The starting design is a 116-residue nanobody, modelled against the helical surface of subunit IIA of a PTS lactose/cellobiose transporter from Gammaproteobacteria. Every structure and every effect on binding described here is computed, not measured.

Target sequence: MDNSEMEGLLIELITNAGEARSCAMQALYTARENKWQEVDECLRQAKQAVREAHKIQTRLIGMDEGEGKVKVTLITVHAQDHLMNALLCLDLAEEIIVLRKEIAVSQ

Starting nanobody: QVQLVESGGGLVQPRGSLRLSCAASGFTVDSATMSWYRQAPGKEREMVSTIDKYTDETNYSDSVKGRFTISRDNAKNTVYLHMNSLKPEDTAVYYCNAKMLLRNPWGQGTQVTVSS

Backbone model:
Amino acid sequence: MDNSEMEGLLIELITNAGEARSCAMQALYTARENKWQEVDECLRQAKQAVREAHKIQTRLIGMDEGEGKVKVTLITVHAQDHLMNALLCLDLAEEIIVLRKEIAVSQ
Amino acid sequence: QVQLVESGGGLVQPRGSLRLSCAASGFTVDSATMSWYRQAPGKEREMVSTIDKYTDETNYSDSVKGRFTISRDNAKNTVYLHMNSLKPEDTAVYYCNAKMLLRNPWGQGTQVTVSS
């Protein structure tokens, strides 16, 4: 894989991670209004973006073969930071949404 | 309220087939790594199958590999365990489990009995 293809994969990873984080945050905003069907749609979009980002990560891991064949640069670290932040944001958003659903039922 | 409810258990003949269902409420099944466990009388609960939250990668215990299939239906918010080529040693109470960030709910279980 040449450097141009690598950069394209990393940009796509960052883009999908950003979409996932944005959709997770939108789900949280929407949950404040108890619009649970719209919340679920936002979460589906976030999870789809995560799946696309994870396919790219899996491809990179496969290319590396556990032997460092994929050159690690600041942009590769940056891309992984975006993915990890998006995953954590989504996990926390899902937990907060479950909590809001429980509160809404008890009122 | 986070809940899992299993159904579809019953009495079945050896080499028969059965489909278990796990209906989730209070969260979506793609928000958790979903698993099936089973517990036979006098034995410890053991993992049967898992489906990963993000990748949909499936894993199976050696004792069921090739015979059982886990699947997820997001539209019905349900996880299935398709059991084929059933054996008497598959007799157990089958439990659905979800691993979430801060919660790890279990269903009440459904009995599967494979008569010899």

Residues are numbered sequentially along each chain, not by an antibody scheme. The nanobody's CDR1 meets the target's Lys47 and Glu94, CDR2 reaches Val50, His54, Leu87, Asp91 and Glu94, and CDR3 lies along the helix from Asp91 to Glu102. Each step makes a mutation in the reference, the best design so far, and is compared with it.

What happens when the nanobody's Ser31 is changed to Lys? This CDR1 serine hydrogen-bonds to the target's Lys47 and Glu94 and rests against the latter.

Result: The mutation is predicted to weaken binding greatly, and the complex can no longer be modelled with confidence. A small hydroxyl can serve oppositely charged neighbors, whereas a long, positive side chain probably crowds the site and repels Lys47.

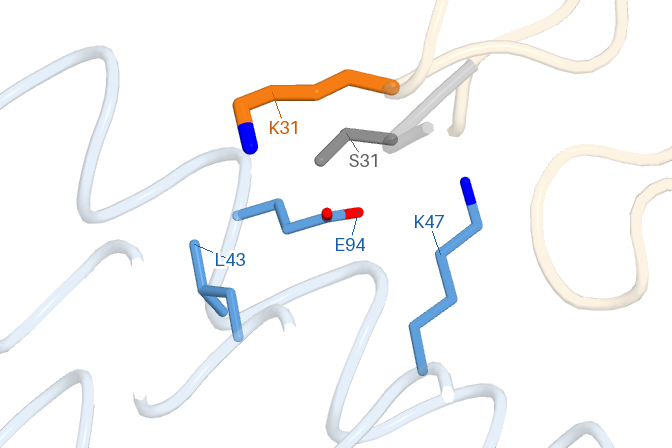
Ser31 to Lys near the target's Leu43, Lys47 and Glu94, with the old side chain in gray, the new one in orange and target residues in blue. The close-ups each come from a single predicted structure, whose polar contacts are dashed; some don't hold up in repeat predictions, and the text doesn't count them.

In CDR3, Arg103 forms salt bridges with the target's Glu95 and Glu102 and lies against Glu95 and Val98. How does Arg103 to Asn fare?

Result: It comes out far behind in the prediction, with no reliable placement on the target. Short, neutral asparagine presumably lacks the reach and charge to link the glutamates.

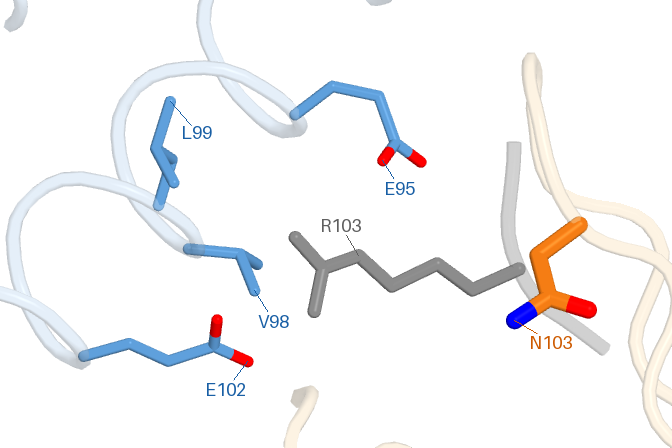
Arg103 to Asn, with the target's Glu95, Val98, Leu99 and Glu102.

The neighboring Leu102 of the nanobody leans on the target's Glu95. What does Leu102 to Phe do?

Result: The mutant is predicted to bind worse. The ring still touches Glu95, but the nanobody's Arg103 loses contact with the target's Val98, suggesting that the extra bulk disturbs the loop in this design.

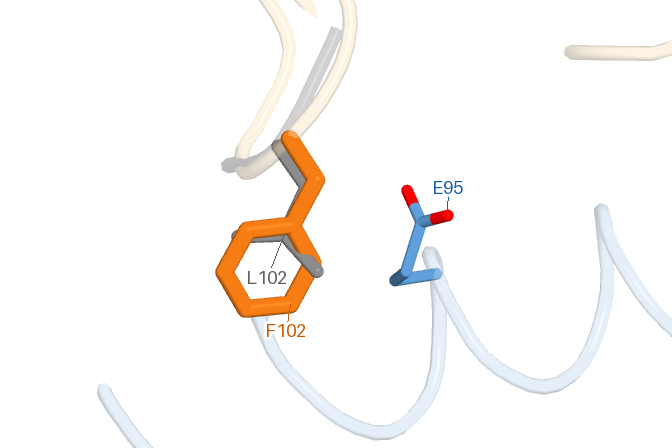
Leu102 to Phe beside the target's Glu95.

Gly26, in CDR1, only grazes the target's Val98 and Lys101. What is the effect of Gly26 to Leu?

Result: This mutation is expected to enhance affinity, and it is carried forward in a new reference. Leucine settles against the target's Glu102, which also gains a hydrogen bond with the backbone of the nanobody's Val2. A nonpolar side chain likely covers surface that glycine leaves open.

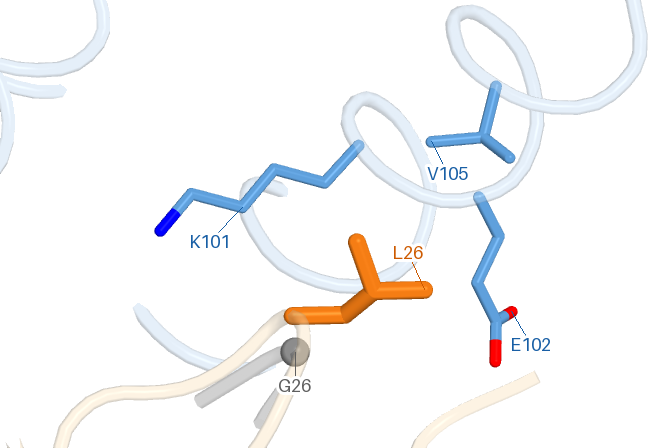
Gly26 to Leu, with the target's Lys101, Glu102 and Val105.

Lys53 of CDR2 makes salt bridges to the target's Asp91 and Glu94. How does the design respond to Lys53 to Phe?

Result: Predicted binding is much weaker. The ring lies against the target's Lys47 but cannot pair with the acids, and the nanobody's Arg72 ends up near the like-charged Arg51 of the target. The lost charge pairing is probably the main cost, with repulsion adding to it.

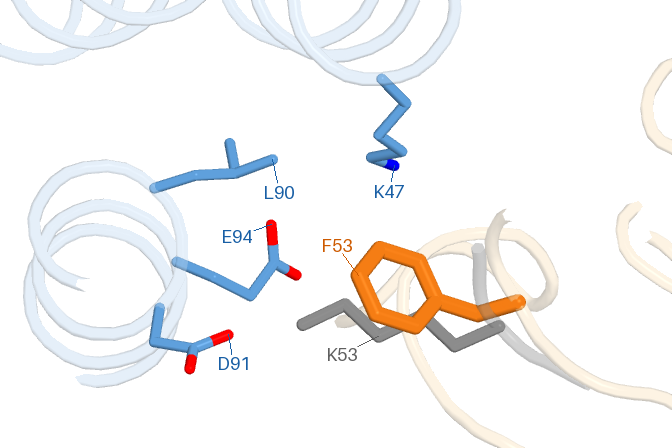
Lys53 to Phe among the target's Lys47, Leu90, Asp91 and Glu94.

With Leu26 in the reference, the nanobody's Leu102 still rests on the target's Glu95. What does Leu102 to Phe do in this setting?

Result: The two designs come out about level in the prediction, and the reference stays. Phenylalanine keeps the Glu95 contact, and this time Arg103 loses nothing. The ring's cost may depend on the rest of the design, but it offers no advantage in either setting.

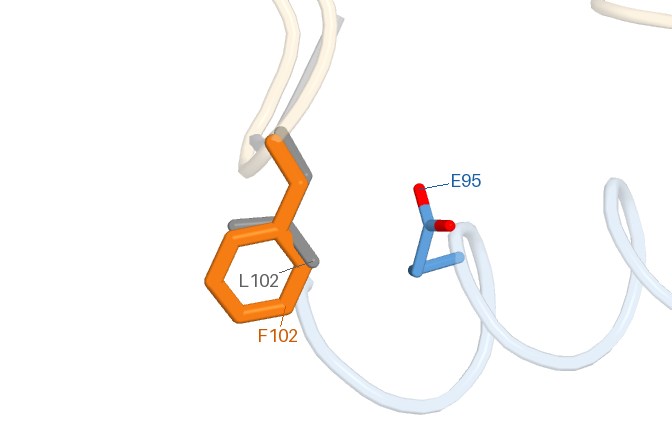
Leu102 to Phe in the Leu26 design, next to the target's Glu95.

What about Leu102 to Tyr, which puts a hydroxyl-bearing ring where leucine meets the target's Glu95?

Result: The change is expected to hurt. Tyr102 hydrogen-bonds to Glu95 through the backbone in place of the earlier packing, while the nanobody's Leu101 gains a backbone hydrogen bond and packing with that same glutamate. The contacts do not readily explain the decline, and they show that added hydrogen bonds need not improve a design.

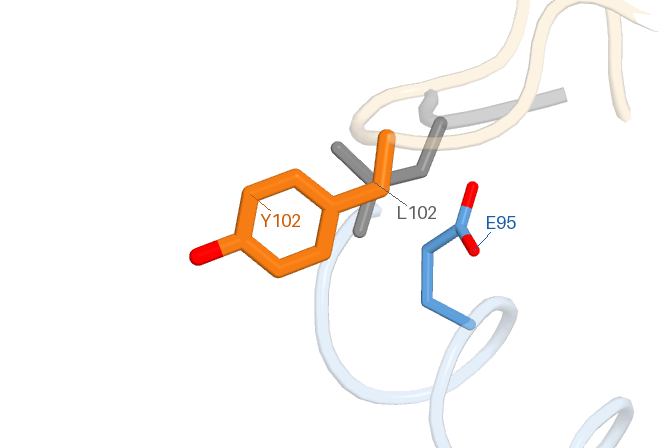
Leu102 to Tyr, with the target's Glu95.

The nanobody's Arg103 pairs with the target's Glu95 and Glu102 and touches Val98. How does Arg103 to Lys, which keeps the positive charge, compare?

Result: Lysine is expected to reduce affinity. It retains only the salt bridge to Glu102, and the nanobody's Thr55 slips away from the target's His54. Charge alone seems insufficient, perhaps because arginine's broad guanidinium group can span acids that a single amine cannot.

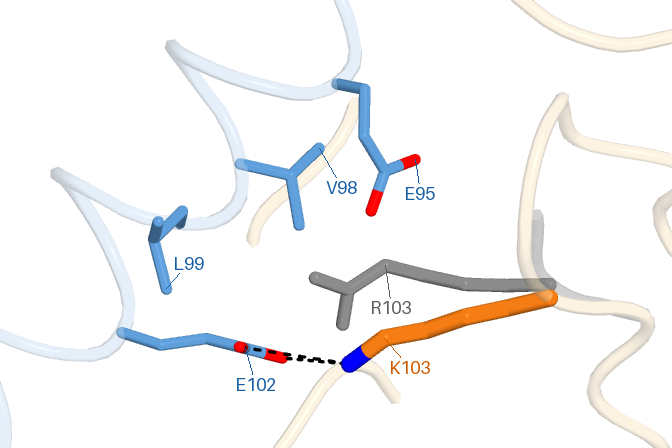
Arg103 to Lys, with the target's Glu95, Val98, Leu99 and Glu102.

Leu101 in CDR3 nestles against the target's Asp91 and Leu92. What follows from Leu101 to Trp?

Result: The mutant comes out behind in the prediction. Tryptophan keeps Asp91 but trades Leu92 for Leu88, while the nanobody's Leu26 picks up the target's Val105. The large ring may fit poorly in the space leucine occupies.

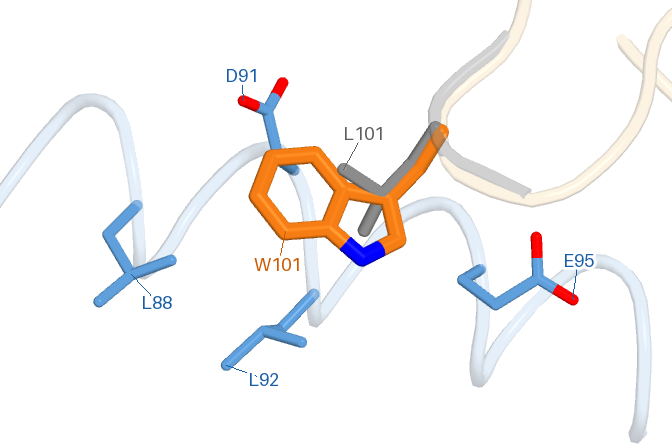
Leu101 to Trp near the target's Leu88, Asp91, Leu92 and Glu95.

How does Arg103 to Asn fare in the reference carrying Leu26, where arginine contacts the target's Glu95, Val98 and Glu102?

Result: It is predicted to bind worse, though the drop is smaller than in the starting design. Asparagine hydrogen-bonds to Glu95, as does the backbone of the nanobody's Leu102. These neutral bonds apparently cannot make up for the salt bridges and the Val98 contact.

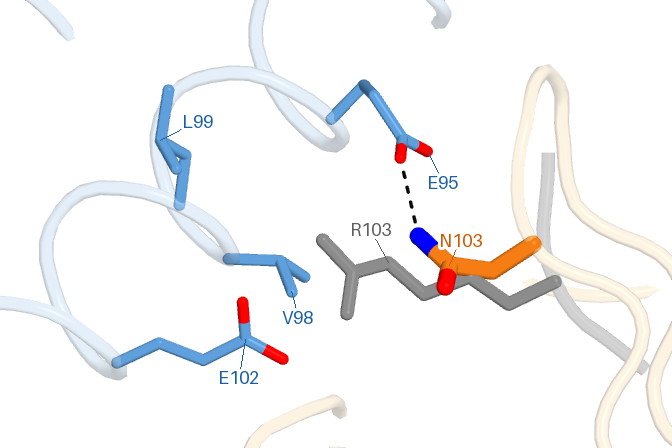
Arg103 to Asn in the Leu26 design, with the target's Glu95, Val98, Leu99 and Glu102.

The nanobody's Leu26 sits against the target's Glu102. What happens with Leu26 to Glu?

Result: A large reduction in affinity is expected. Glutamate only skims the target's Val98 and Lys101, and the hydrogen bond from the nanobody's Val2 backbone to Glu102 disappears. Repulsion from Glu102, together with the loss of nonpolar packing, is the likely cause.

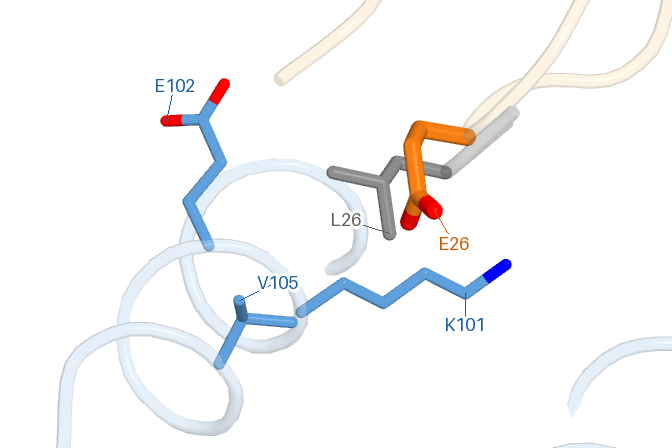
Leu26 to Glu, with the target's Lys101, Glu102 and Val105.

Thr28 of CDR1 makes only glancing contact with the target's Asp40 and Lys47. What does Thr28 to Tyr bring?

Result: Predicted binding is essentially unchanged, so Thr28 stays. Tyrosine hydrogen-bonds to the target's Asp40 and Lys101 and lies against Asp40 and Leu43. These contacts at the rim may be worth little, since the polar groups could bond to water just as well.

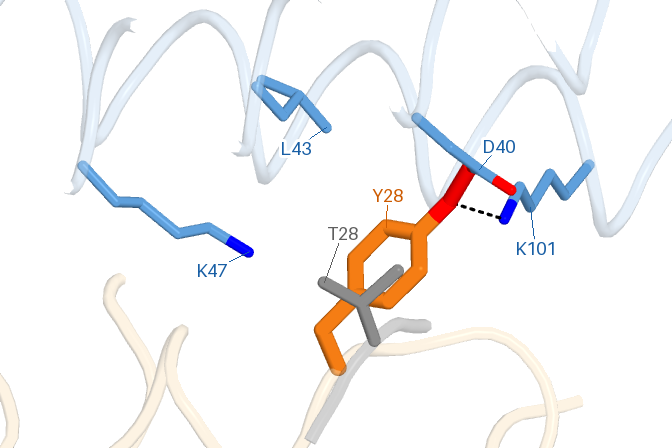
Thr28 to Tyr among the target's Asp40, Leu43, Lys47 and Lys101.

Asp30, also in CDR1, has a salt bridge with the target's Lys47. How does Asp30 to Tyr turn out?

Result: It is expected neither to help nor to hurt, and is not kept. Tyrosine rests on the target's Arg44 and Lys47, with a backbone hydrogen bond to Lys47. Elsewhere in the nanobody, Lys53 gains a backbone hydrogen bond to Lys47, Asp56 meets the target's Arg51, and Ser31 loses its bond to Lys47. Gains and losses seem to cancel.

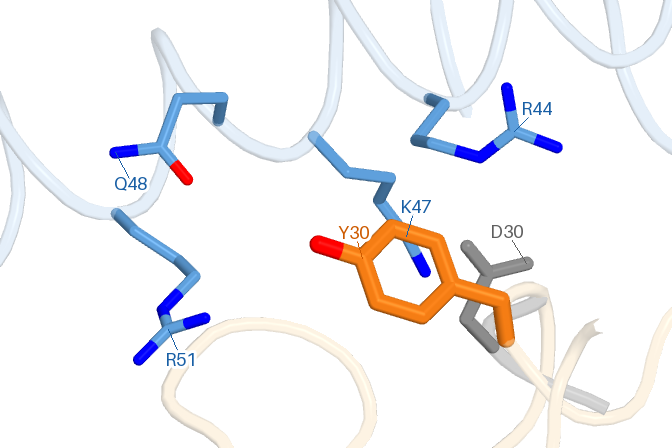
Asp30 to Tyr, with the target's Arg44, Lys47, Gln48 and Arg51.

Leu102 to Ile moves the branch point of the nanobody side chain that rests on the target's Glu95. What is the effect?

Result: The mutant is predicted to bind about as well as the reference, which keeps its leucine. Isoleucine also sits on Glu95, so a nonpolar side chain of similar size appears to do the same job.

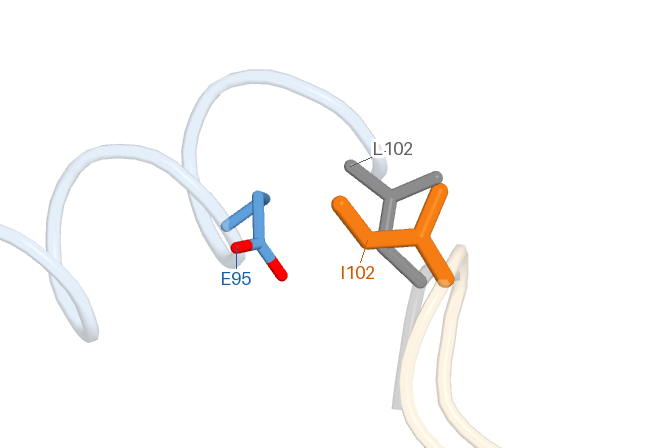
Leu102 to Ile beside the target's Glu95.

And what of Leu102 to Arg, which replaces that nonpolar contact with the target's Glu95 by a positively charged side chain?

Result: This is predicted to weaken binding. Arginine forms no salt bridge and hardly reaches Glu95 at all. It probably gives up leucine's packing without being placed to use its charge.

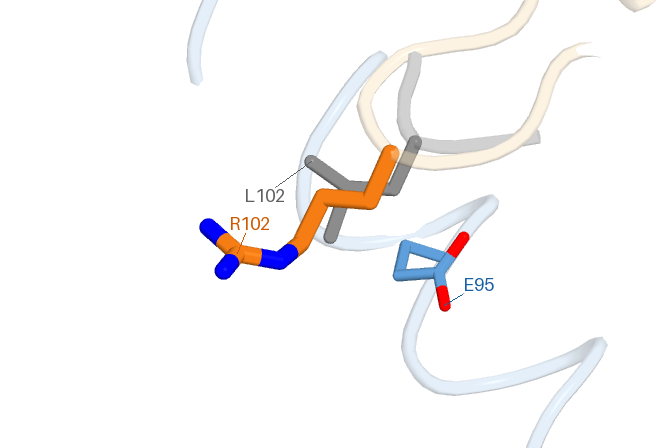
Leu102 to Arg, with the target's Glu95.

Back in CDR1, Leu26 touches the target's Glu102. How does Leu26 to Ile compare?

Result: The prediction is close to a tie, and Leu26 remains. Isoleucine lies instead on the target's Val98 and Lys101, with a backbone hydrogen bond to Lys101. Nonpolar coverage of this stretch of helix seems to matter more than the exact partner.

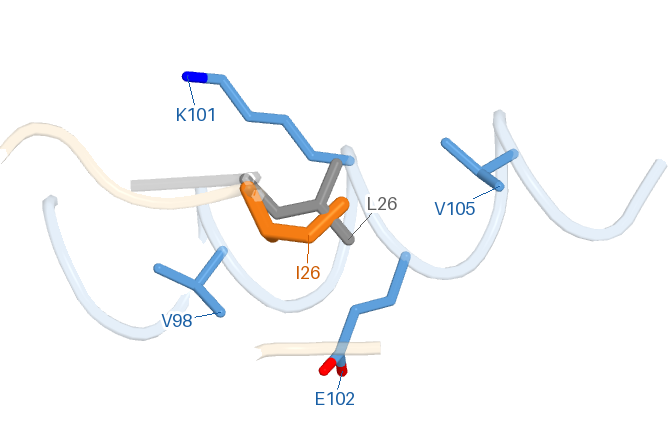
Leu26 to Ile near the target's Val98, Lys101, Glu102 and Val105.

What does Arg103 to Thr do, putting a small polar residue where the nanobody's arginine engages the target's Glu95, Val98 and Glu102?

Result: Threonine is expected to reduce affinity. It makes no lasting contact with the target. Taken with asparagine and lysine, this suggests that the position depends on arginine's combination of length, charge and shape.

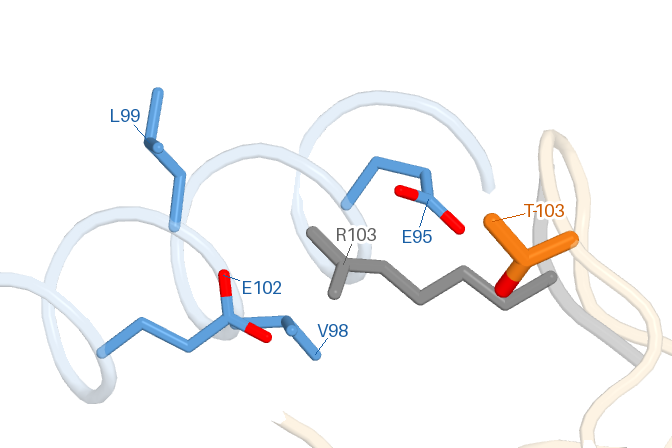
Arg103 to Thr, with the target's Glu95, Val98, Leu99 and Glu102.

Thr55 in CDR2 rests against the target's His54. What happens with Thr55 to Ile?

Result: The mutant comes out ahead in the prediction and becomes the reference. Isoleucine keeps the His54 contact, the nanobody's Tyr54 gains packing on the target's Lys47 and Leu90, and Leu101 gains a backbone hydrogen bond to Glu95. The bond from Val2 to the target's Glu102 and the salt bridge from Lys53 to Glu94 are lost. A more hydrophobic side chain may suit the histidine ring and seat CDR2 more snugly.

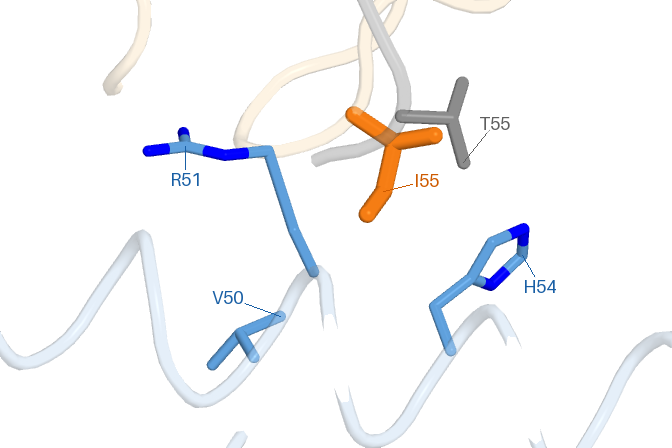
Thr55 to Ile, with the target's Val50, Arg51 and His54.

The nanobody's Glu57 hydrogen-bonds to the same His54 of the target. How does Glu57 to Ser fare?

Result: No real change in affinity is expected, and the reference stands. Serine has no persistent contact with the target, which suggests that the original hydrogen bond contributes little.

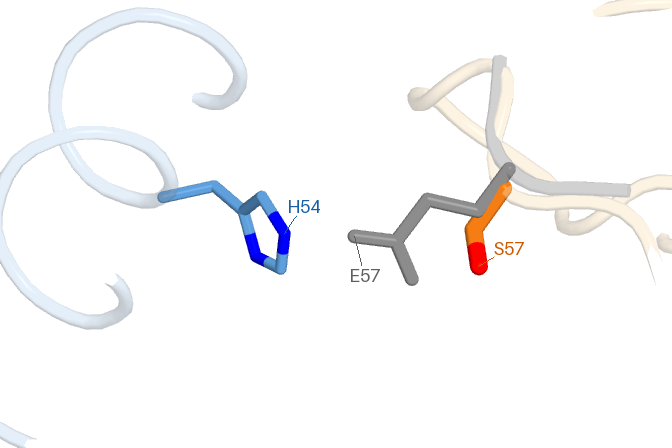
Glu57 to Ser beside the target's His54.

The best design overall carries Gly26 to Leu and Thr55 to Ile. It is predicted to bind far better than the starting nanobody, and its interface is modelled with confidence. In this complex, Leu26 rests on the target's Lys101.

Final nanobody: QVQLVESGGGLVQPRGSLRLSCAASLFTVDSATMSWYRQAPGKEREMVSTIDKYIDETNYSDSVKGRFTISRDNAKNTVYLHMNSLKPEDTAVYYCNAKMLLRNPWGQGTQVTVSS

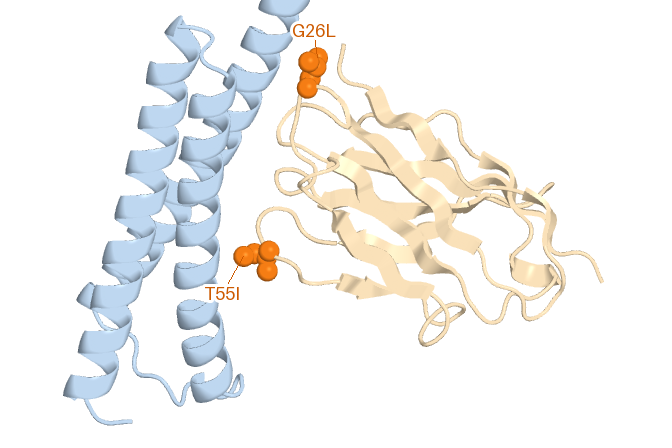
The whole final complex, with the target in pale blue, the nanobody in pale orange and the side chains that differ from the start as orange spheres.

For this target, the predictions favor a binder that meets the acidic helix with well-placed positive charges: Lys53 toward the target's Asp91, and Arg103 across Glu95 and Glu102. They also favor small, polar Ser31 between the target's Lys47 and Glu94. Medium-sized aliphatic side chains suit the surrounding positions: Leu or Ile at binder position 26 near the target's Val98, Lys101 and Glu102, Ile55 on His54, Leu101 on Asp91 and Leu92, and Leu or Ile at 102 on Glu95. The nanobody's Tyr54 lies across the target's Lys47, Val50, Leu87, Leu90 and Asp91, though no step tests it.

Binder positions 28, 30 and 57 tolerate the mutations tried without benefiting from them. The predictions argue against an acid at 26, lysine at 31, removing the charge at 53, tryptophan at 101, tyrosine or arginine at 102, where phenylalanine is neutral at best, and any of the shorter substitutes tried for Arg103.